# A minibinder against an oomycete trafficking protein

The surface covered by this binder combines an exposed strand edge with a helical face rich in leucine, methionine and phenylalanine. It belongs to a trafficking protein particle complex subunit from Oomycota, possibly a single domain of it. The 67-residue minibinder pairs its first strand with that edge and lays its helix and the rest of its sheet against the neighbouring side chains.

Target sequence: MIYNLYIFNRAGACLLYEEWNRSSDAMTLSDAEEEKRLMFGLIFSLKEFLRKMAPTASTTSSQSLKTFKTDTYTCHHLETASGLRFILTSDNNTGDLQDVLQHLYGNLYVELVTKNPVHDAKSTKPIKCKLFRHSVRQYMESLPCFR

Starting binder: MNITAEIKMYEKDGKENVALIIRDDEGRILLVVPAEKPDGTPDDDGDEELNKVIIHAYKLYKRMKRR

This is the structural model for those sequences.
Amino acid sequence: MIYNLYIFNRAGACLLYEEWNRSSDAMTLSDAEEEKRLMFGLIFSLKEFLRKMAPTASTTSSQSLKTFKTDTYTCHHLETASGLRFILTSDNNTGDLQDVLQHLYGNLYVELVTKNPVHDAKSTKPIKCKLFRHSVRQYMESLPCFR
Amino acid sequence: MNITAEIKMYEKDGKENVALIIRDDEGRILLVVPAEKPDGTPDDDGDEELNKVIIHAYKLYKRMKRR
């Protein structure tokens, strides 16, 4: 079961937040902002800890964090060359979602957002492209592991 | 190199503990970092970044349980 999607820029601004498979209770704006802060902080602190614990100064060798798991959920992570972070959260029974993250970036974000002539690559504001948001929802809902 | 990270609970000397476990693509353990279980109280002797990881992960767990 897949729960959330986060897209962050390198500065930590949340460009997209989607939430699925929750109860009928509506999330408040304050709750959504707190989840964004917690997720960015988790990944940032984990990467800083891992950098600090490296036995050599091998920060030029790419260690790529793919997953962060707890006893109840898994975060699936993709960092792009431009410094975007795509994060999906799921239960621990969903399996690998790296191909899903690659599709969200390469087939949806690049094609529908980056190649849009009115796109401002330096923007920290949320993505407003309705076609992108709809395509993400349709793609995710089509996955066997979504529910 | 791709890595995976995991927070696991374990018992040692009758006490509950938490460890951060880092693995490579083949599932081999690269690093195990023990920590005290997060109960909302910071460990003054613990690593600051590790403590933030554990606290943030636990707070996110609580929010995901609203389902």

Every structure here is modelled, and every effect on binding comes from a calculation on the interface rather than from an experiment. Each step alters the running best, initially the starting binder, and a change is carried forward only if the design ranks better.

## The paired strand

Step 1 puts tyrosine in place of binder Ile3, and the design ranks about the same. Both residues touch target Leu65 and make backbone hydrogen bonds with target Ser64 and Lys66. The larger ring also rests on target Leu50, Gln63 and Ser64, but this extra contact brings no clear predicted gain.

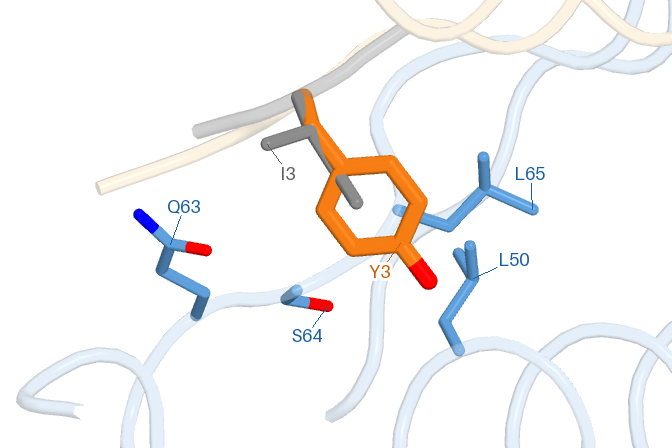
Tyrosine in place of Ile3 near target Leu50, Gln63, Ser64 and Leu65, with the old side chain gray, the new one orange and target residues blue. In every panel, a dashed line is a polar contact in that particular model; the text counts only contacts that most of the models share.

In step 2, glutamine in place of binder Ala5 brings a large predicted loss. Alanine sits against target Leu46 and Phe68, its backbone bonded to target Thr67 and Lys69. Glutamine loses Leu46 and the Thr67 bond, and binder Met1 unpairs from the target strand. The longer side chain probably pries the strands apart.

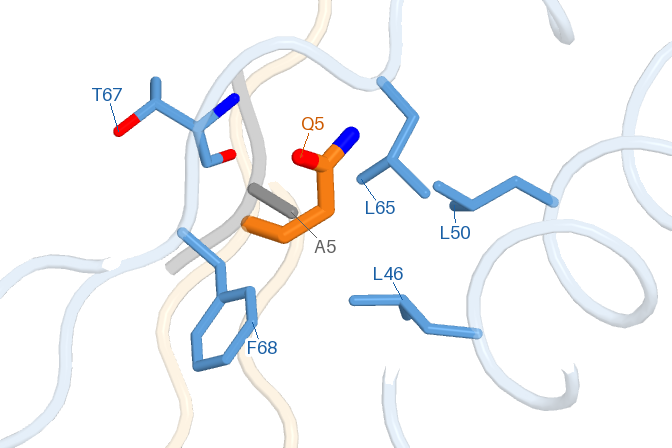
Glutamine in place of Ala5, with target Leu46, Leu50, Thr67 and Phe68.

With serine in place of binder Asn2, step 3 leaves predicted affinity essentially unchanged. Either small polar residue lies against target Lys66, so the amide seems dispensable.

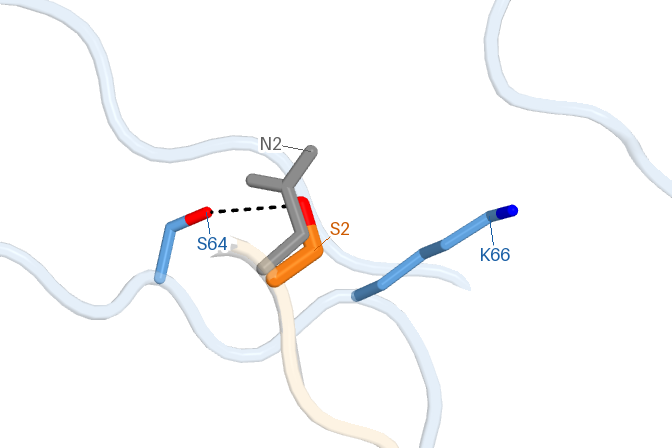
Serine in place of Asn2, beside target Ser64 and Lys66.

## The target's helical face and strand edge

Step 4 combines tyrosine in place of binder Glu49 with isoleucine in place of binder His56, and scores level with the running best. Tyrosine gives up the salt bridge to target Lys52, keeps target Phe49 and adds target Ser45 and Glu48. Isoleucine meets target Leu38, Gly41 and Leu42, as histidine does. Both changes may be neutral, or they may cancel.

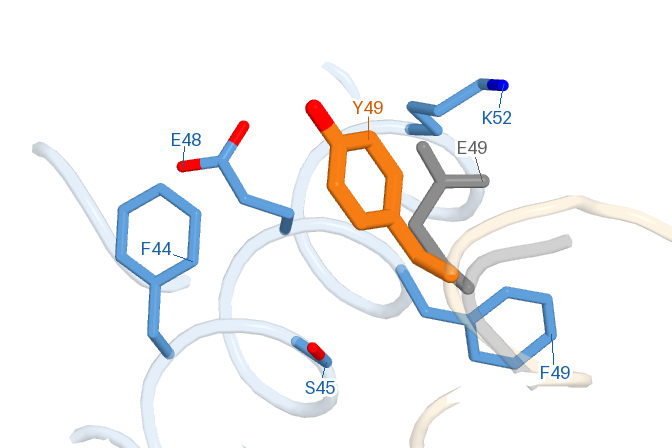
Tyrosine in place of Glu49, with target Ser45, Glu48, Phe49 and Lys52.

Arginine in place of binder Ala5, step 5, ranks far worse. The complex cannot be modelled reliably, so there are no new contacts to interpret. A long, charged side chain is presumably hard to fit where a methyl group meets target Leu46 and Phe68.

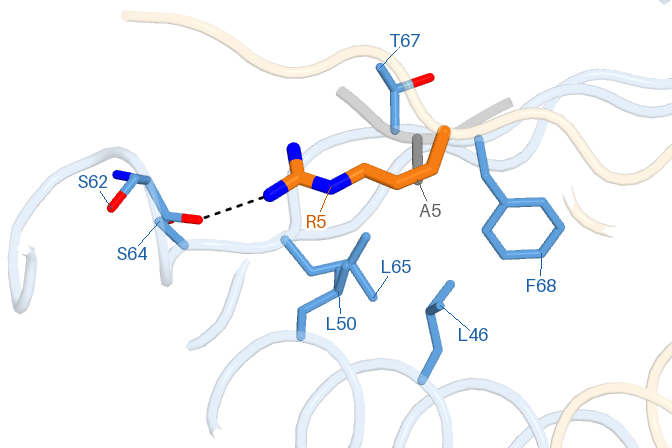
Arginine in place of Ala5, with target Leu46, Leu50, Leu65 and Phe68.

Step 6 places leucine at binder Asp47, and predicted affinity falls. From its loop, the aspartate touches target Phe49 and forms a salt bridge with target Lys52. Leucine keeps no lasting contact with the target. Even beside an aromatic ring, a hydrophobic residue apparently cannot stand in for this charge pair.

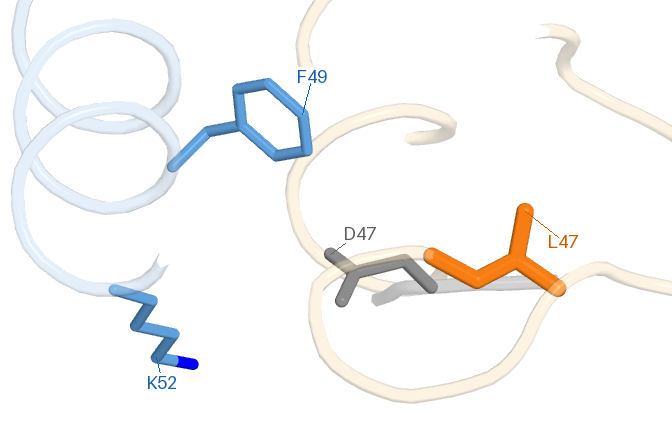
Leucine in place of Asp47, near target Phe49 and Lys52.

In step 7, aspartate in place of binder Glu6 scores below the running best. Glutamate lies along target Lys69, whereas aspartate, a carbon shorter, only grazes it. Since the charge is the same, reach is the likely difference.

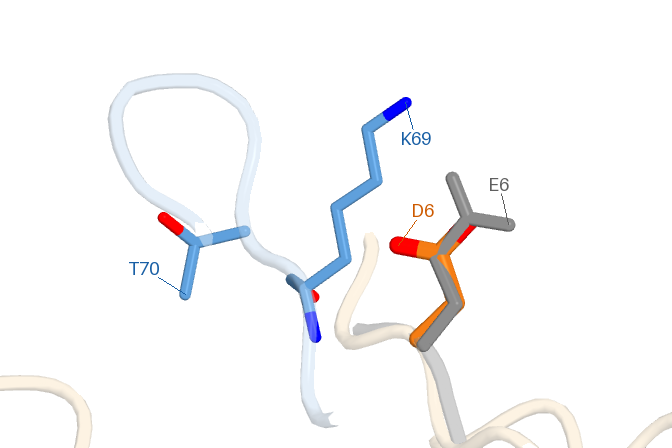
Aspartate in place of Glu6, beside target Lys69 and Thr70.

Glutamate in place of binder Ala5, step 8, is expected to reduce affinity sharply. It touches target Leu50 instead of Leu46 and Phe68, the backbone bond to target Thr67 disappears, and binder Met1 again unpairs. Neutral, positive and negative replacements all fare badly here, which points to their length or polarity more than to any particular charge.

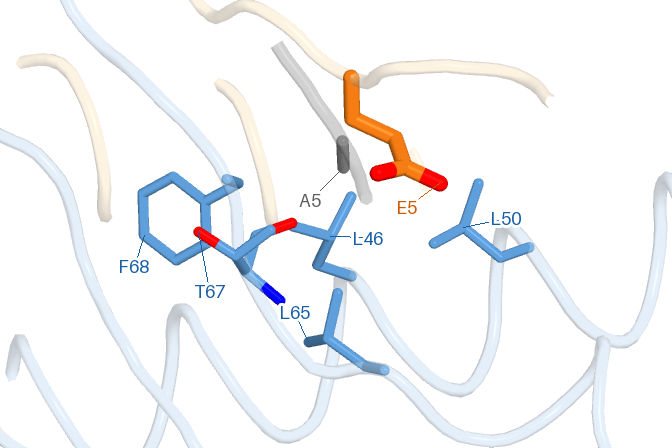
Glutamate in place of Ala5, with target Leu46, Leu50, Thr67 and Phe68.

## Along the binder helix

Step 9 puts glutamate in place of binder Leu60, and the design ranks worse. Leucine nestles among target Leu38, Met39 and Leu42, while glutamate finds no consistent partner. Burying a carboxylate is costly, which plausibly explains why it stays off this hydrophobic patch.

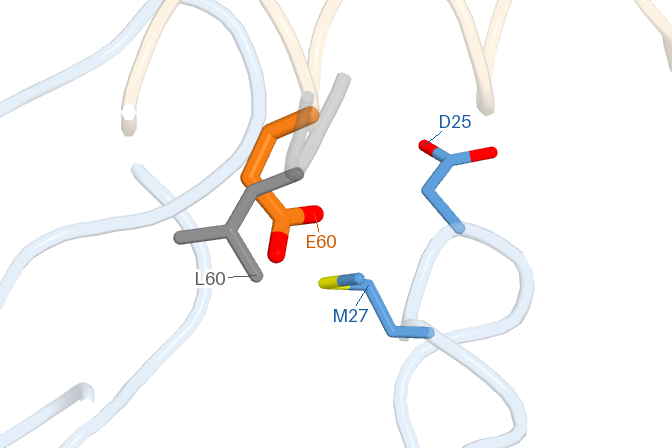
Glutamate in place of Leu60, with target Asp25 and Met27 and the old binder superimposed on the new pose.

For step 10, arginine in place of binder Met9 and glutamine in place of binder Glu49 together make little difference to predicted affinity. Arginine forms a salt bridge with target Asp71, which methionine scarcely reaches. Glutamine trades the bridge to target Lys52 for a hydrogen bond to target Ser45 and stays on target Phe49. The gained and lost charge pairs may offset each other.

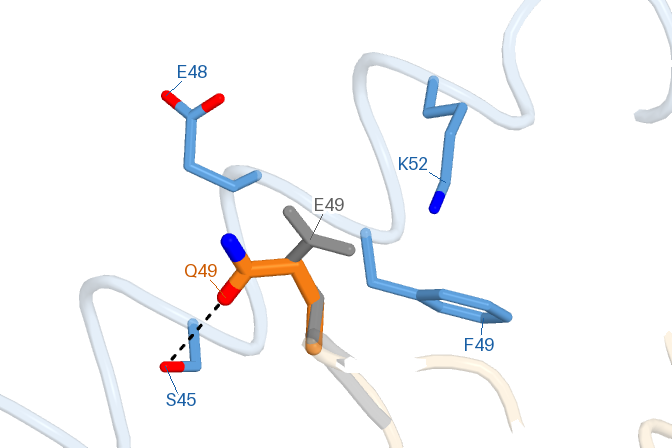
Glutamine in place of Glu49, with target Ser45, Glu48, Phe49 and Lys52.

Step 11, with glutamate in place of binder Lys52 and glutamine in place of binder Leu60, gives a predicted loss. Binder position 52 only brushes target Ser45 in either form. Glutamine keeps target Leu38 and reaches target Tyr73, but leaves target Met39 and Leu42. Lost hydrophobic packing would agree with step 9, although the charge reversal cannot be excluded as a cause.

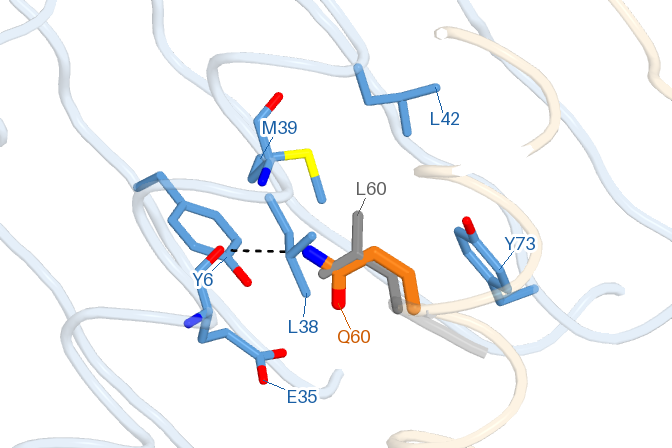
Glutamine in place of Leu60, with target Leu38, Met39, Leu42 and Tyr73.

Asparagine in place of binder Arg66, step 12, ranks alongside the running best. Arginine bridges to target Asp31 but also sits near the like charge of target Arg22. Asparagine has no regular contact with the target, so an attraction and a repulsion vanish together and may roughly balance.

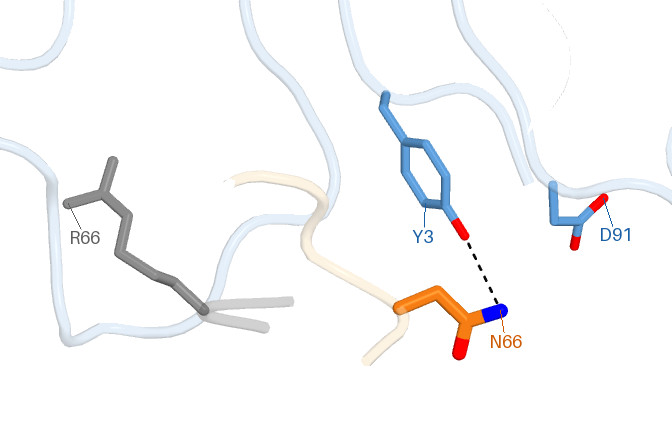
Asparagine in place of Arg66, with target Tyr3 and Asp91 and the old binder superimposed on the new pose.

## The ends of the paired strand

In step 13, with arginine in place of binder Met1 and proline in place of binder Ile3, predicted affinity falls. Position 1 exchanges its backbone pairing with target Ser62 and Ser64 for a hydrogen bond to target Gln63. Proline keeps the bond to target Lys66 but loses the one to Ser64, along with the packing on target Leu65. Proline has no backbone NH to donate, so frayed pairing is a reasonable explanation, though neither change is tested alone.

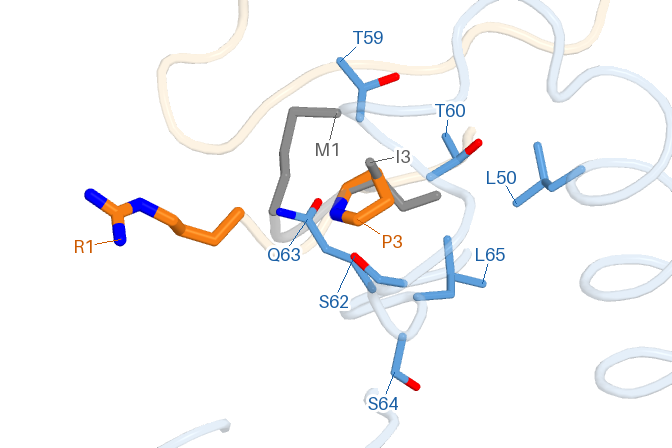
Proline in place of Ile3 and arginine in place of Met1, along target Ser62, Gln63, Ser64 and Leu65.

Step 14 introduces aspartate in place of binder Ile7 and scores below the running best. The backbone bond to target Lys69 and the contact with target Phe68 both survive, and target Thr70 is added, so these contacts alone do not explain the loss. A carboxylate is probably a poorer neighbour for the aromatic ring than a branched hydrocarbon is.

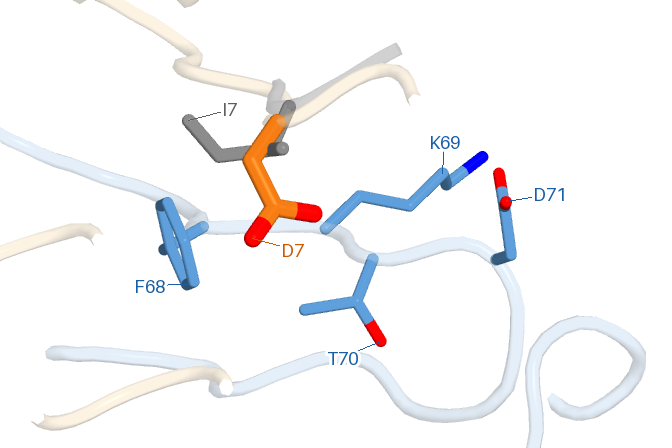
Aspartate in place of Ile7, with target Phe68, Lys69, Thr70 and Asp71.

## Where helix and sheet meet the target

Tyrosine in place of binder His56, step 15, ranks better, and this design becomes the running best. The partners remain target Leu38, Gly41 and Leu42, so no new contact accounts for the gain. Glycine leaves a flat spot on a helix, which the broader ring may cover more fully than histidine does, or than isoleucine does in step 4.

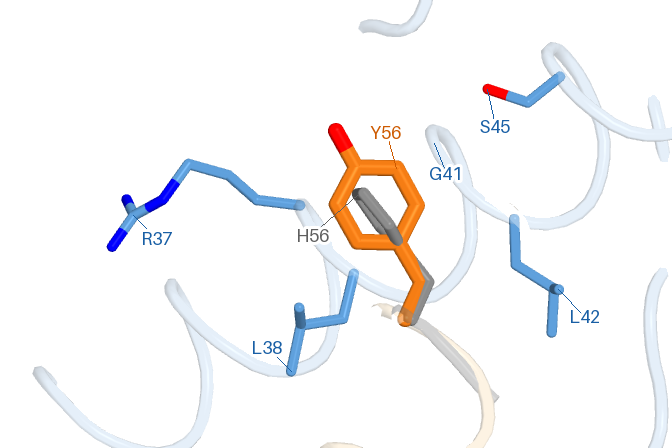
Tyrosine in place of His56, with target Leu38, Gly41 and Leu42.

Step 16 pairs asparagine in place of binder Thr4 with tyrosine in place of binder Leu20, and predicted affinity falls steeply. Asparagine gains a hydrogen bond to target Thr67, which threonine hardly touches. Tyrosine loses the leucine's packing against target Leu46 and Phe49 and merely skims target Phe68. A poor fit of the ring in this hydrophobic cluster is the likelier cause, but the changes are not separated.

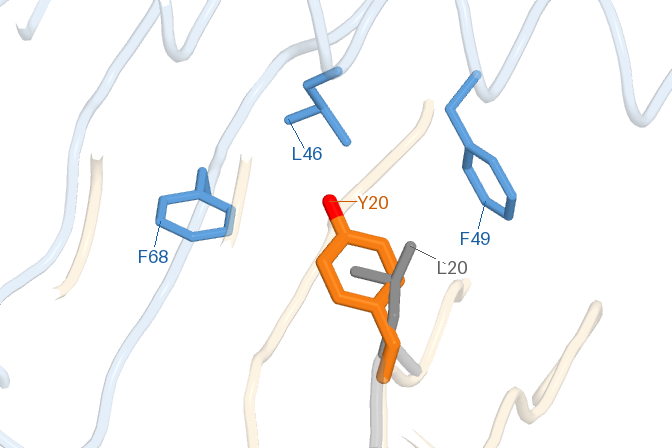
Tyrosine in place of Leu20, with target Leu46, Phe49 and Phe68.

Step 17 brings tyrosine in place of binder Ile3 and glutamate in place of binder Tyr61, for a predicted gain, and both are carried forward. In the running best, Ile3 already touches target Leu50, Gln63 and Leu65; tyrosine adds packing on target Ser64 and preserves the strand pairing. Glutamate stays against target Thr72 and Tyr73 and adds a hydrogen bond to Thr72. The neutral result of step 1 suggests that glutamate matters, but that comparison lacks binder Tyr56, so the credit belongs to the pair.

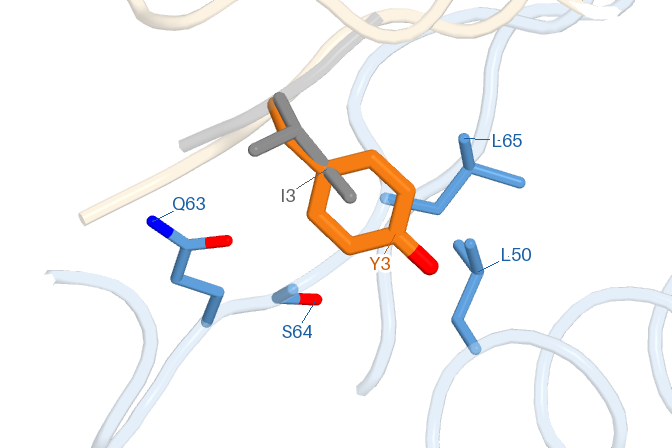
Tyrosine in place of Ile3, with target Leu50, Gln63, Ser64 and Leu65.

With glutamate in place of binder Asn2, step 18 scores about the same as the running best. Asparagine now makes only glancing contact with target Ser64 and Lys66. Glutamate lies against Lys66 without forming a salt bridge, and, as in step 3, the position appears tolerant.

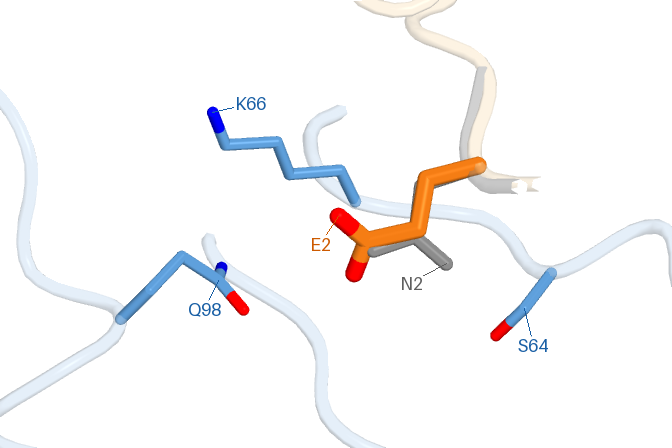
Glutamate in place of Asn2, with target Ser64, Lys66 and Gln98.

Phenylalanine in place of binder Leu60, step 19, leaves predicted affinity much as it is. The ring keeps target Met39, leaves target Leu38 and reaches target Tyr6, Glu35, Tyr73 and Thr89. Meanwhile binder Met64 loses Tyr73 and Thr89, so the ring seems largely to take over its neighbour's contacts.

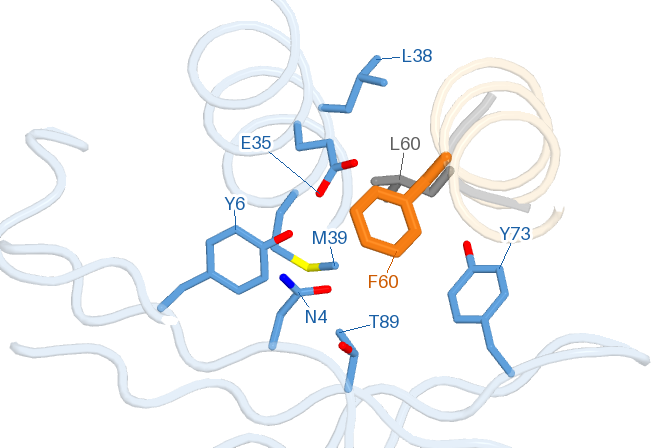
Phenylalanine in place of Leu60, with target Tyr6, Glu35, Met39, Tyr73 and Thr89.

## What the target asks of a binder

The best design overall comes from step 17 and carries Tyr3, Tyr56 and Glu61. It ranks far better than the start, and its interface is predicted with confidence.

Final binder: MNYTAEIKMYEKDGKENVALIIRDDEGRILLVVPAEKPDGTPDDDGDEELNKVIIYAYKLEKRMKRR

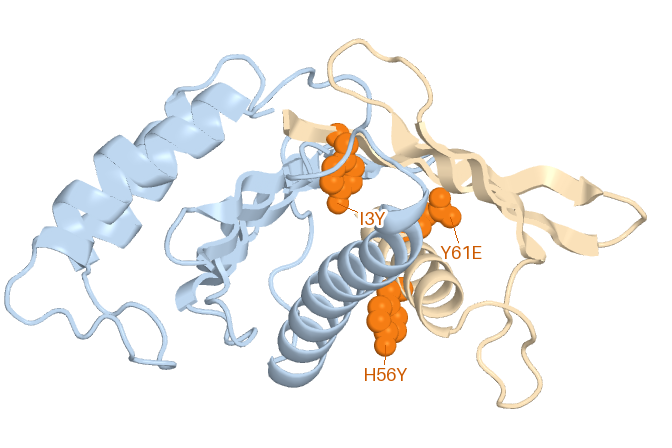
The whole final complex, with the target pale blue, the binder pale orange and side chains that differ from the start as orange spheres.

The predictions favor an intact strand pairing, with binder positions 1, 3, 5 and 7 hydrogen-bonded along target Ser64 to Lys69. On that strand, they favor isoleucine or tyrosine at 3, a small alanine at 5 and a hydrophobic residue at 7. On the target's helical face, they favor keeping binder Leu20 against Leu46 and Phe49, tyrosine at binder position 56 over Gly41, and leucine or phenylalanine at binder position 60 against Met39.

Around this core, the models prefer binder Asp47 paired with target Lys52 and the full length of binder Glu6 along target Lys69. Binder Glu61 beside target Thr72 is favored in combination with binder Tyr3. Binder positions 2 and 66, and probably 49, allow more freedom.

The changes to avoid, on these predictions, are long polar side chains at binder position 5, acids at 7 or 60, and removing the acid at 47 or shortening it at 6. Proline at 3, tyrosine at 20 and glutamine at 60 are also suspect, though each is seen only alongside another change.